Engineer: The target is a RES domain-containing protein from Cyanophyceae, with this sequence: MSLSLWRISKRKYADTAFSGEGARRVGGRWNSRGQGMVYTSGTLSLAALEVFVHMEVEDVATMLAYIRVDVPTEVEIEYLEVAQLPPDWRNIPAPAILATMGDRWFRSGSTAILAVPSVVIPMELNYLINPSHPDFVRLAIESPQPFELDPRLWKS

The starting design is an 88-residue minibinder: SLEEKLEWAEEAALFLLGQTPSNQGPDEDHIDLFEKVYKKGGEKFLKELLKFFEENGYNPDQKPEDVGKENFNELKKKLIEFLKDFAQ

Structure prediction before any mutation:
Amino acid sequence: MSLSLWRISKRKYADTAFSGEGARRVGGRWNSRGQGMVYTSGTLSLAALEVFVHMEVEDVATMLAYIRVDVPTEVEIEYLEVAQLPPDWRNIPAPAILATMGDRWFRSGSTAILAVPSVVIPMELNYLINPSHPDFVRLAIESPQPFELDPRLWKS
Amino acid sequence: SLEEKLEWAEEAALFLLGQTPSNQGPDEDHIDLFEKVYKKGGEKFLKELLKFFEENGYNPDQKPEDVGKENFNELKKKLIEFLKDFAQ
Repeated sequence: MSLSLWRISKRKYADTAFSGEGARRVGGRWNSRGQGMVYTSGTLSLAALEVFVHMEVEDVATMLAYIRVDVPTEVEIEYLEVAQLPPDWRNIPAPAILATMGDRWFRSGSTAILAVPSVVIPMELNYLINPSHPDFVRLAIESPQPFELDPRLWKS
Repeated sequence: SLEEKLEWAEEAALFLLGQTPSNQGPDEDHIDLFEKVYKKGGEKFLKELLKFFEENGYNPDQKPEDVGKENFNELKKKLIEFLKDFAQ
């Protein structure tokens, strides 16, 4: 059974959503600046929630796209368990050790994909992708499609 | 040195822009804005950025990743407004 992963981006950036450039330029929760990984979610609903928690009321008109990625069973996935994380792993800003762990995985080249717990829904997984890993070309990345958050989410 | 303080200010700003509650990555509009402003202003921009952090109670004696720990959302919004104002 194959795995599908999901990334939501602003439409204007959708054509480069899997380049890793955003994460490389500024860093993120699981990477230091310079490590060009791609952040995805295990479900489209989780990806939508992950985007929504950042949005302000003025962002309601933002045009979004979703991108599906199908992961063949032969592509190996490494998993980070909650038990391996510091107790404050859900803090904002994130404790620096998270980026160190992501950087270590990324530089090792051991797998194309690292599964990590979601800060938003800790019982579910987000997936980091290394676009420089040899298995990256095996991923079936679909064309971006229009995505709209349900307008009822914007109720105050 | 001044150079070290300017490097600190750049790192602190990039850290703030990269920190989101979610795992969908940083907002690329904010990244593009930062790079546009940095390309436009160079050292002048970095000096004003350092002043921005100092006016908000942060300084180079702190680690860049500790900037904004107590008021992250408010500080990030102020930073984005500062960048927009500089871009004009």

How does it sit on the target?

Analyst: None of these binders has been made or tested, so every structure and binding effect is a prediction. A binder loop runs across the target, with Ser22, Asn23 and Gln24 hydrogen bonding around target Glu50. Binder Asp27, Asp29, Asp32 and Glu35 then meet a basic patch formed by target Lys10, Lys12 and Arg25, beside Tyr13. Elsewhere, binder Phe72 rests on target Ile92 and Pro93.

Engineer: Suppose the binder carries Phe72Ile. Does it bind more poorly?

Analyst: No, it is predicted to bind about as well. Isoleucine covers target Ile92 and Pro93 as the ring does, although binder Phe15 and Gln19 lose contacts nearby. The starting design remains the parent, the best so far on which each mutant is built.

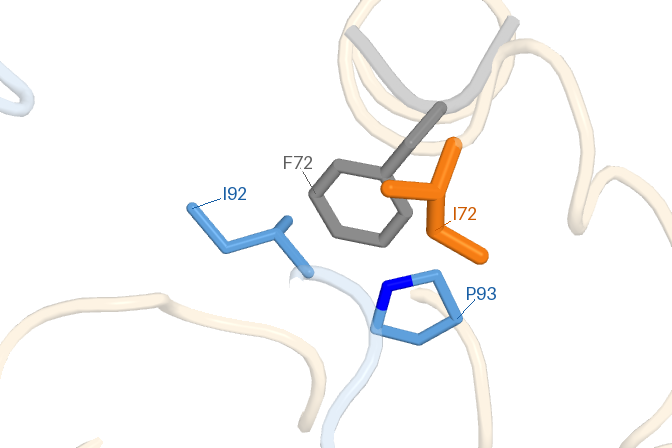
Phe72Ile beside target Ile92 and Pro93, with the old side chain gray, the new one orange and target residues blue. Each close-up shows one of several predicted models, with close polar atoms joined by dashes; the description keeps to bonds found in a majority of the models.

Engineer: Should I expect Glu10Gln + Thr20Lys + Glu28Arg + Glu35Leu to leave binding intact, or change it?

Analyst: Change it, much for the worse, according to the prediction. In the parent, Thr20 hydrogen bonds to target His54, Glu28 lies against target Tyr13, and Glu35 pairs with target Arg25, while Glu10 has no steady partner. The mutant cannot be placed reliably. Added positive charge near a basic patch is a plausible cause, but no single substitution can be blamed.

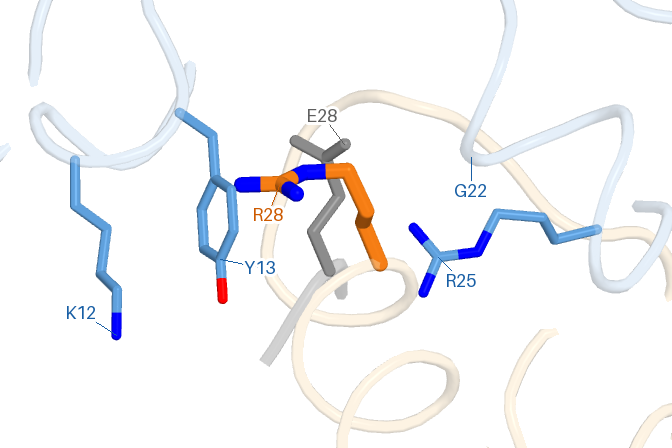
Glu28Arg, overlaid on the parent's pose, with target Lys12, Tyr13, Gly22 and Arg25.

Engineer: Up, down, or flat: binding after Glu28Met?

Analyst: Up, as predicted. Methionine keeps the contact with target Tyr13 and also reaches Gly22, while binder Pro26 slips off target Ala23. A flexible nonpolar chain probably suits the tyrosine ring and nearby backbone better than a carboxylate does. This mutant becomes the parent.

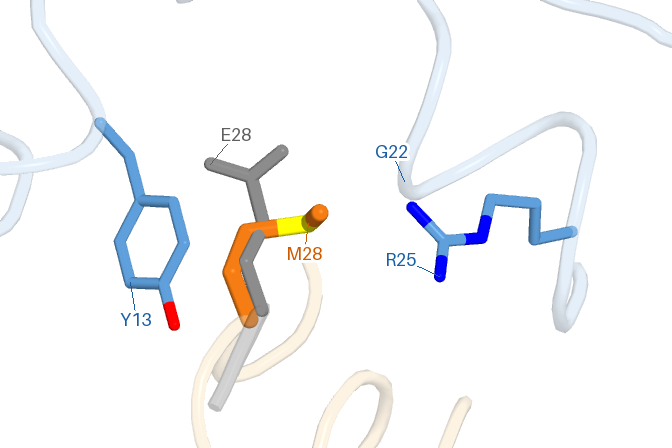
Glu28Met with target Tyr13, Gly22 and Arg25.

Engineer: Suppose Gln24Ile is present. Is this a poorer binder?

Analyst: Yes, a poorer one in the model. Binder Gln24 hydrogen bonds to target Arg7, Ile8 and Ser41. Isoleucine gives those up and sits against target Glu50, Val51 and His54, and binder Met28 loses target Gly22. In this parent, the new packing apparently does not repay those losses.

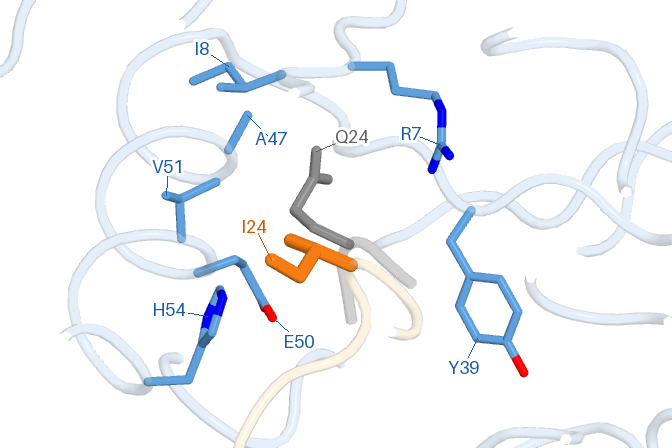
Gln24Ile among target Arg7, Ile8, Glu50, Val51 and His54.

Engineer: Does Asn23Asp + Phe72Ile leave binding intact, or change it?

Analyst: It changes predicted binding for the better. Binder Asn23 lies against target Tyr39 and Asn126, whereas aspartate forms a salt bridge with target Arg29, despite the like charge of nearby Glu50. Binder Ile72 has no steady contact here, and Leu17 gains target Val26. Since Phe72Ile alone is neutral in the starting design, the aspartate is the likelier contributor. Both substitutions join the parent.

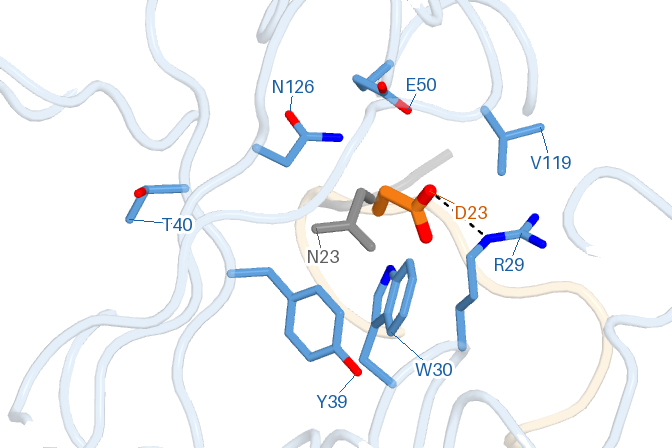
Asn23Asp with target Arg29, Trp30, Tyr39, Glu50 and Asn126.

Engineer: Up, down, or flat after Glu11Asn + Gln24Ile?

Analyst: Computed binding goes down. Binder position 11 trades a salt bridge with target Arg33 for a hydrogen bond. Binder Ile24 keeps the backbone bond to target Arg7, but its hydrocarbon side chain cannot bond to Ile8 or Ser41. Either loss could matter, and the parent stays.

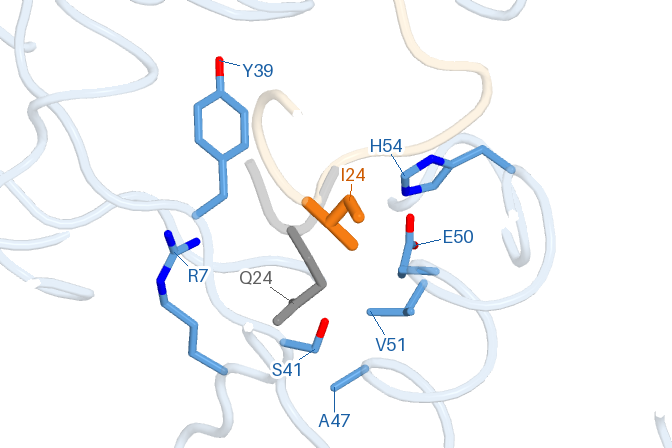
Gln24Ile with target Arg7, Ser41, Glu50, Val51 and His54.

Engineer: Suppose the binder has Ile31Leu + Phe34Arg. Does binding suffer?

Analyst: Yes, it is expected to weaken. Leucine touches target Gly22, Arg25 and Val26 just as isoleucine does, and neither residue at binder position 34 holds a target contact. Binder Asp23 loses its salt bridge to target Arg29, which may contribute, but the local contacts do not explain the decline.

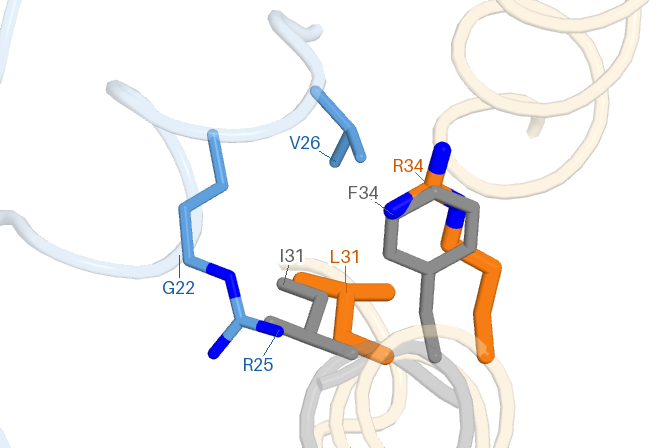
Ile31Leu + Phe34Arg with target Gly22, Arg25 and Val26.

Engineer: Should I expect Leu14Gln + Pro21Asn + Pro26Tyr + Met28Val to change binding?

Analyst: Yes, and the predicted loss is large. Binder Gln14 adds a hydrogen bond to target Arg33, and Tyr26 adds bonds to target Asn31 and Tyr39. However, binder Asn21 only grazes target His54, losing proline's backbone bond, and Val28 does not reach target Gly22. The salt bridges to target Arg29 and Arg33 also go. Replacing the prolines may loosen the loop, though their effect is not isolated.

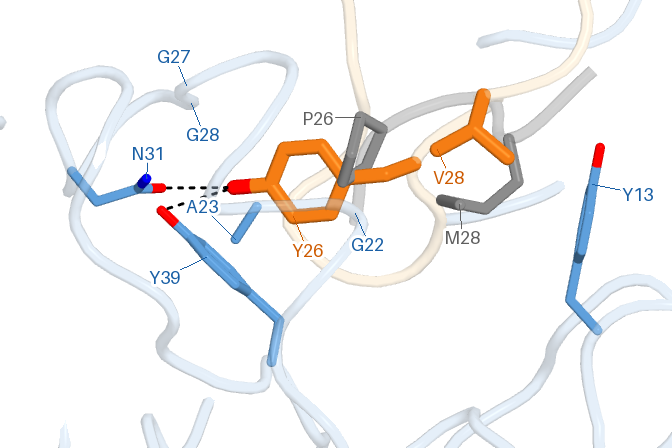
Pro26Tyr + Met28Val with target Tyr13, Gly22, Asn31 and Tyr39.

Engineer: Up, down, or flat with Thr20Leu + Asp23Ser + Met28Phe + Asp29Leu?

Analyst: Far down in the prediction, with no dependable binding pose. The parent's Asp23 pairs with target Arg29 and its Asp29 with target Lys10 and Lys12, which serine and leucine cannot do. That seems a likely cost, although the binder side chains touching target Ile92 and Gly22 change too.

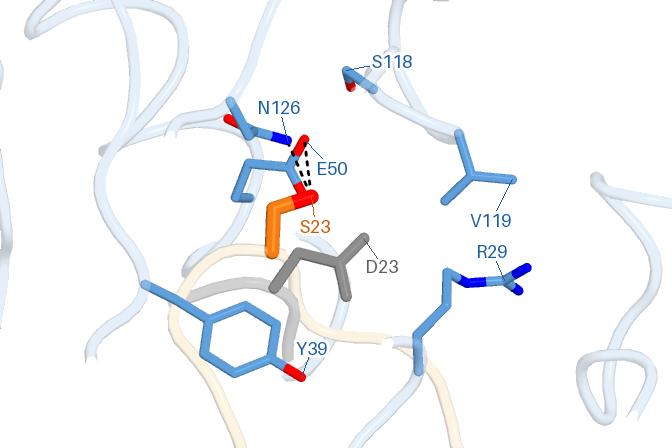
Asp23Ser with target Arg29, Tyr39, Glu50 and Asn126.

Engineer: Suppose Leu14Tyr is the only substitution. Is the binder poorer?

Analyst: Yes, it is modelled as poorer. Tyrosine keeps leucine's contact with target Arg33 and adds Val26, but binder Glu11 loses its salt bridge to that arginine. The larger ring may fit this spot less well, even though it touches more.

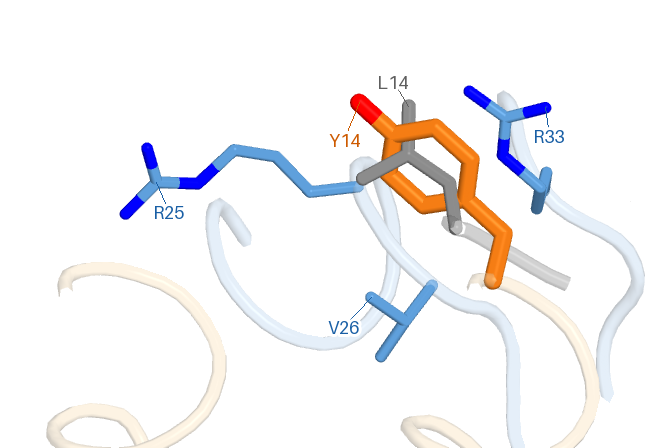
Leu14Tyr with target Arg25, Val26 and Arg33.

Engineer: Does Glu10Lys + Leu14Tyr leave binding intact, or change it?

Analyst: It changes computed binding for the worse. Binder position 10 has no steady partner either way, and Tyr14 again meets target Val26 and Arg33. Here the salt bridge from binder Glu11 survives, so its loss cannot explain both results. Tyrosine is the shared suspect, but the contacts do not show why.

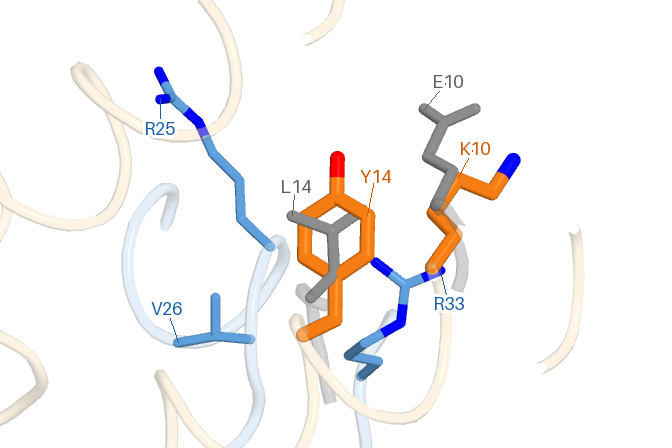
Glu10Lys + Leu14Tyr with target Arg25, Val26 and Arg33.

Engineer: Up, down, or flat: binding after Asn73Phe?

Analyst: Flat, by prediction. Asparagine has no lasting contact, while phenylalanine reaches target Ile92, a natural nonpolar partner. Meanwhile binder Gln24 loses its hydrogen bonds to target Arg7 and Ile8, perhaps cancelling the gain. The parent is unchanged.

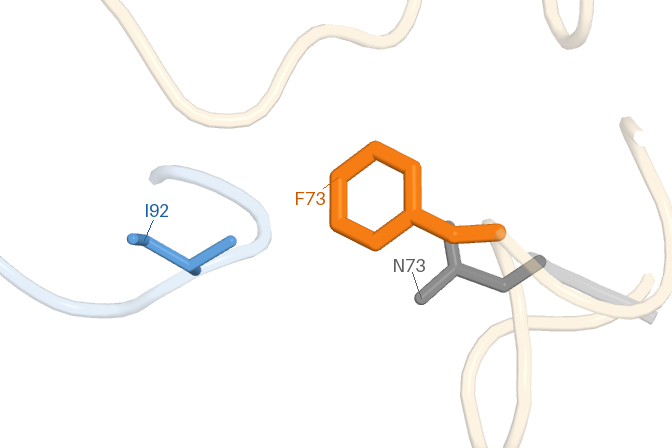
Asn73Phe beside target Ile92.

Engineer: Suppose Glu11Asn + Phe15His + Gln24Ile + Asn73Phe is present. Does the binder become poorer?

Analyst: No, it is predicted to become better. Binder Asn11 hydrogen bonds to target Arg33 in place of the salt bridge, and His15, like phenylalanine, only brushes the target. Binder Ile24 exchanges hydrogen bonds for packing against target Glu50, Val51 and His54, and Phe73 gains target Ile92. If Phe73 already disrupts the bonds of Gln24, replacing the glutamine may cost less, but that is an inference and the credit belongs to the combination. All four substitutions enter the parent.

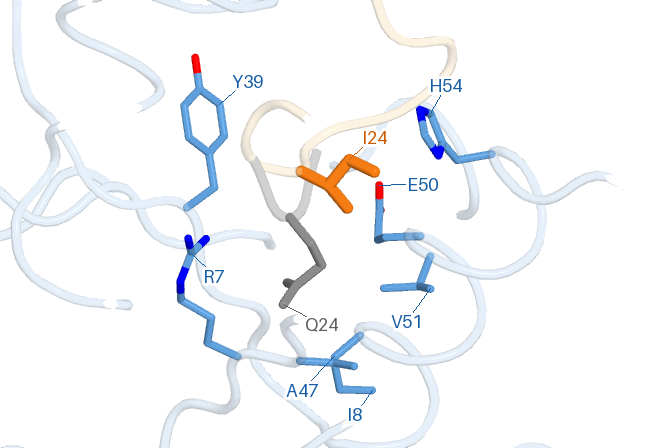
Gln24Ile with target Arg7, Ile8, Glu50, Val51 and His54.

Engineer: Should I expect Met28Phe + Asp29Gln to leave binding intact, or change it?

Analyst: Expect a large change for the worse. Binder Gln29 lacks aspartate's salt bridges to target Lys10 and Lys12 and its hydrogen bonds to Tyr13. The modelled pose shifts, taking binder position 28 from target Tyr13 to a surface including Ile8, Val51 and Leu64. The original pair probably helps hold this helix in position.

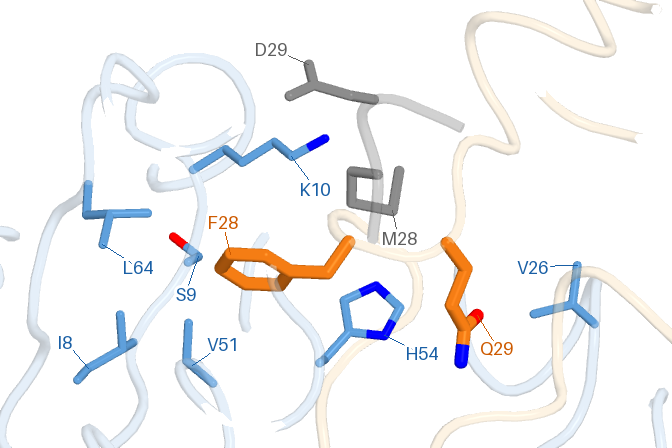
Met28Phe + Asp29Gln, with the parent overlaid on the new pose, near target Ile8, Lys10, Val26, Val51, His54 and Leu64.

Engineer: Up, down, or flat after Pro21Gln + Asp27Arg?

Analyst: Down, in the model. Binder position 21 leaves target Val53 and His54 for Ile92. At binder position 27, a salt bridge with target Lys10 becomes a meeting of positive charges. The arginine does find target Asp59, but binder Asp29 loses its bridge to target Lys12. Both the charge reversal and a looser loop may contribute.

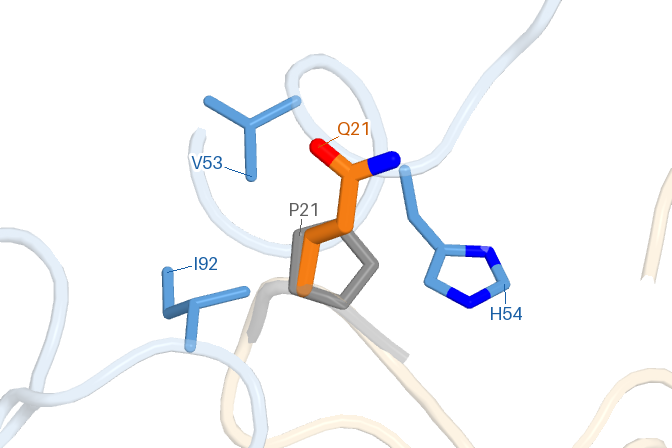
Pro21Gln with target Val53, His54 and Ile92.

Engineer: Suppose the binder carries Glu7Lys. Is it any poorer?

Analyst: No, predicted binding is about as good as before. Neither side chain settles against the target, which probably explains why reversing this charge is tolerated. The parent stays.

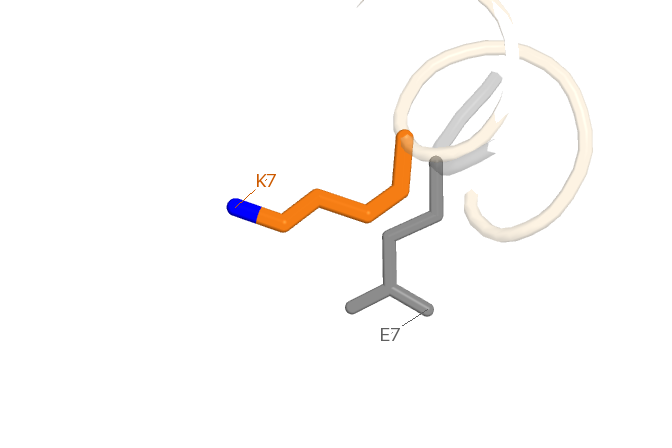
Glu7Lys, with no target residue near enough to draw.

Engineer: Which design is best overall?

Analyst: The one carrying Glu11Asn + Phe15His + Asn23Asp + Gln24Ile + Glu28Met + Phe72Ile + Asn73Phe. It is predicted to bind far better than the start, with a confidently modelled interface. Its sequence is: SLEEKLEWAENAALHLLGQTPSDIGPDMDHIDLFEKVYKKGGEKFLKELLKFFEENGYNPDQKPEDVGKENIFELKKKLIEFLKDFAQ

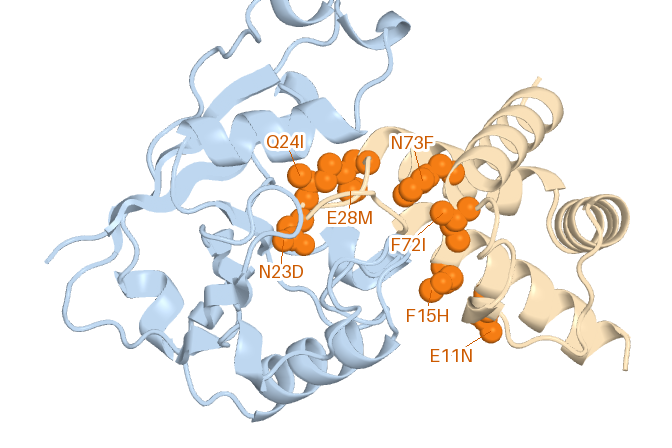
The final complex, with the target pale blue, the binder pale orange and side chains that differ from the start as orange spheres.

Engineer: What does this target want from a binder?

Analyst: The predictions favor acidic side chains facing its basic residues: binder Asp23 at target Arg29, Asp27 and Asp29 at target Lys10 and Lys12, and Glu35 at target Arg25. Around these they favor nonpolar packing, most clearly binder Met28 on target Tyr13. The best design also places Leu14, Pro26 and Ile31 around target Val26, Pro21 on target Val53 and His54, and Ile72 and Phe73 on target Pro93 and Ile92. Binder position 24 depends on context, with isoleucine favored only alongside Asn11, His15 and Phe73.

The predictions argue against tyrosine at binder position 14. They also disfavor combinations that replace the loop prolines or remove the acids facing target Lys10, Lys12, Arg25 and Arg29, though those effects are not separated from accompanying substitutions. Extra contacts alone do not ensure better predicted binding, so weigh each against what the rest of the interface gives up.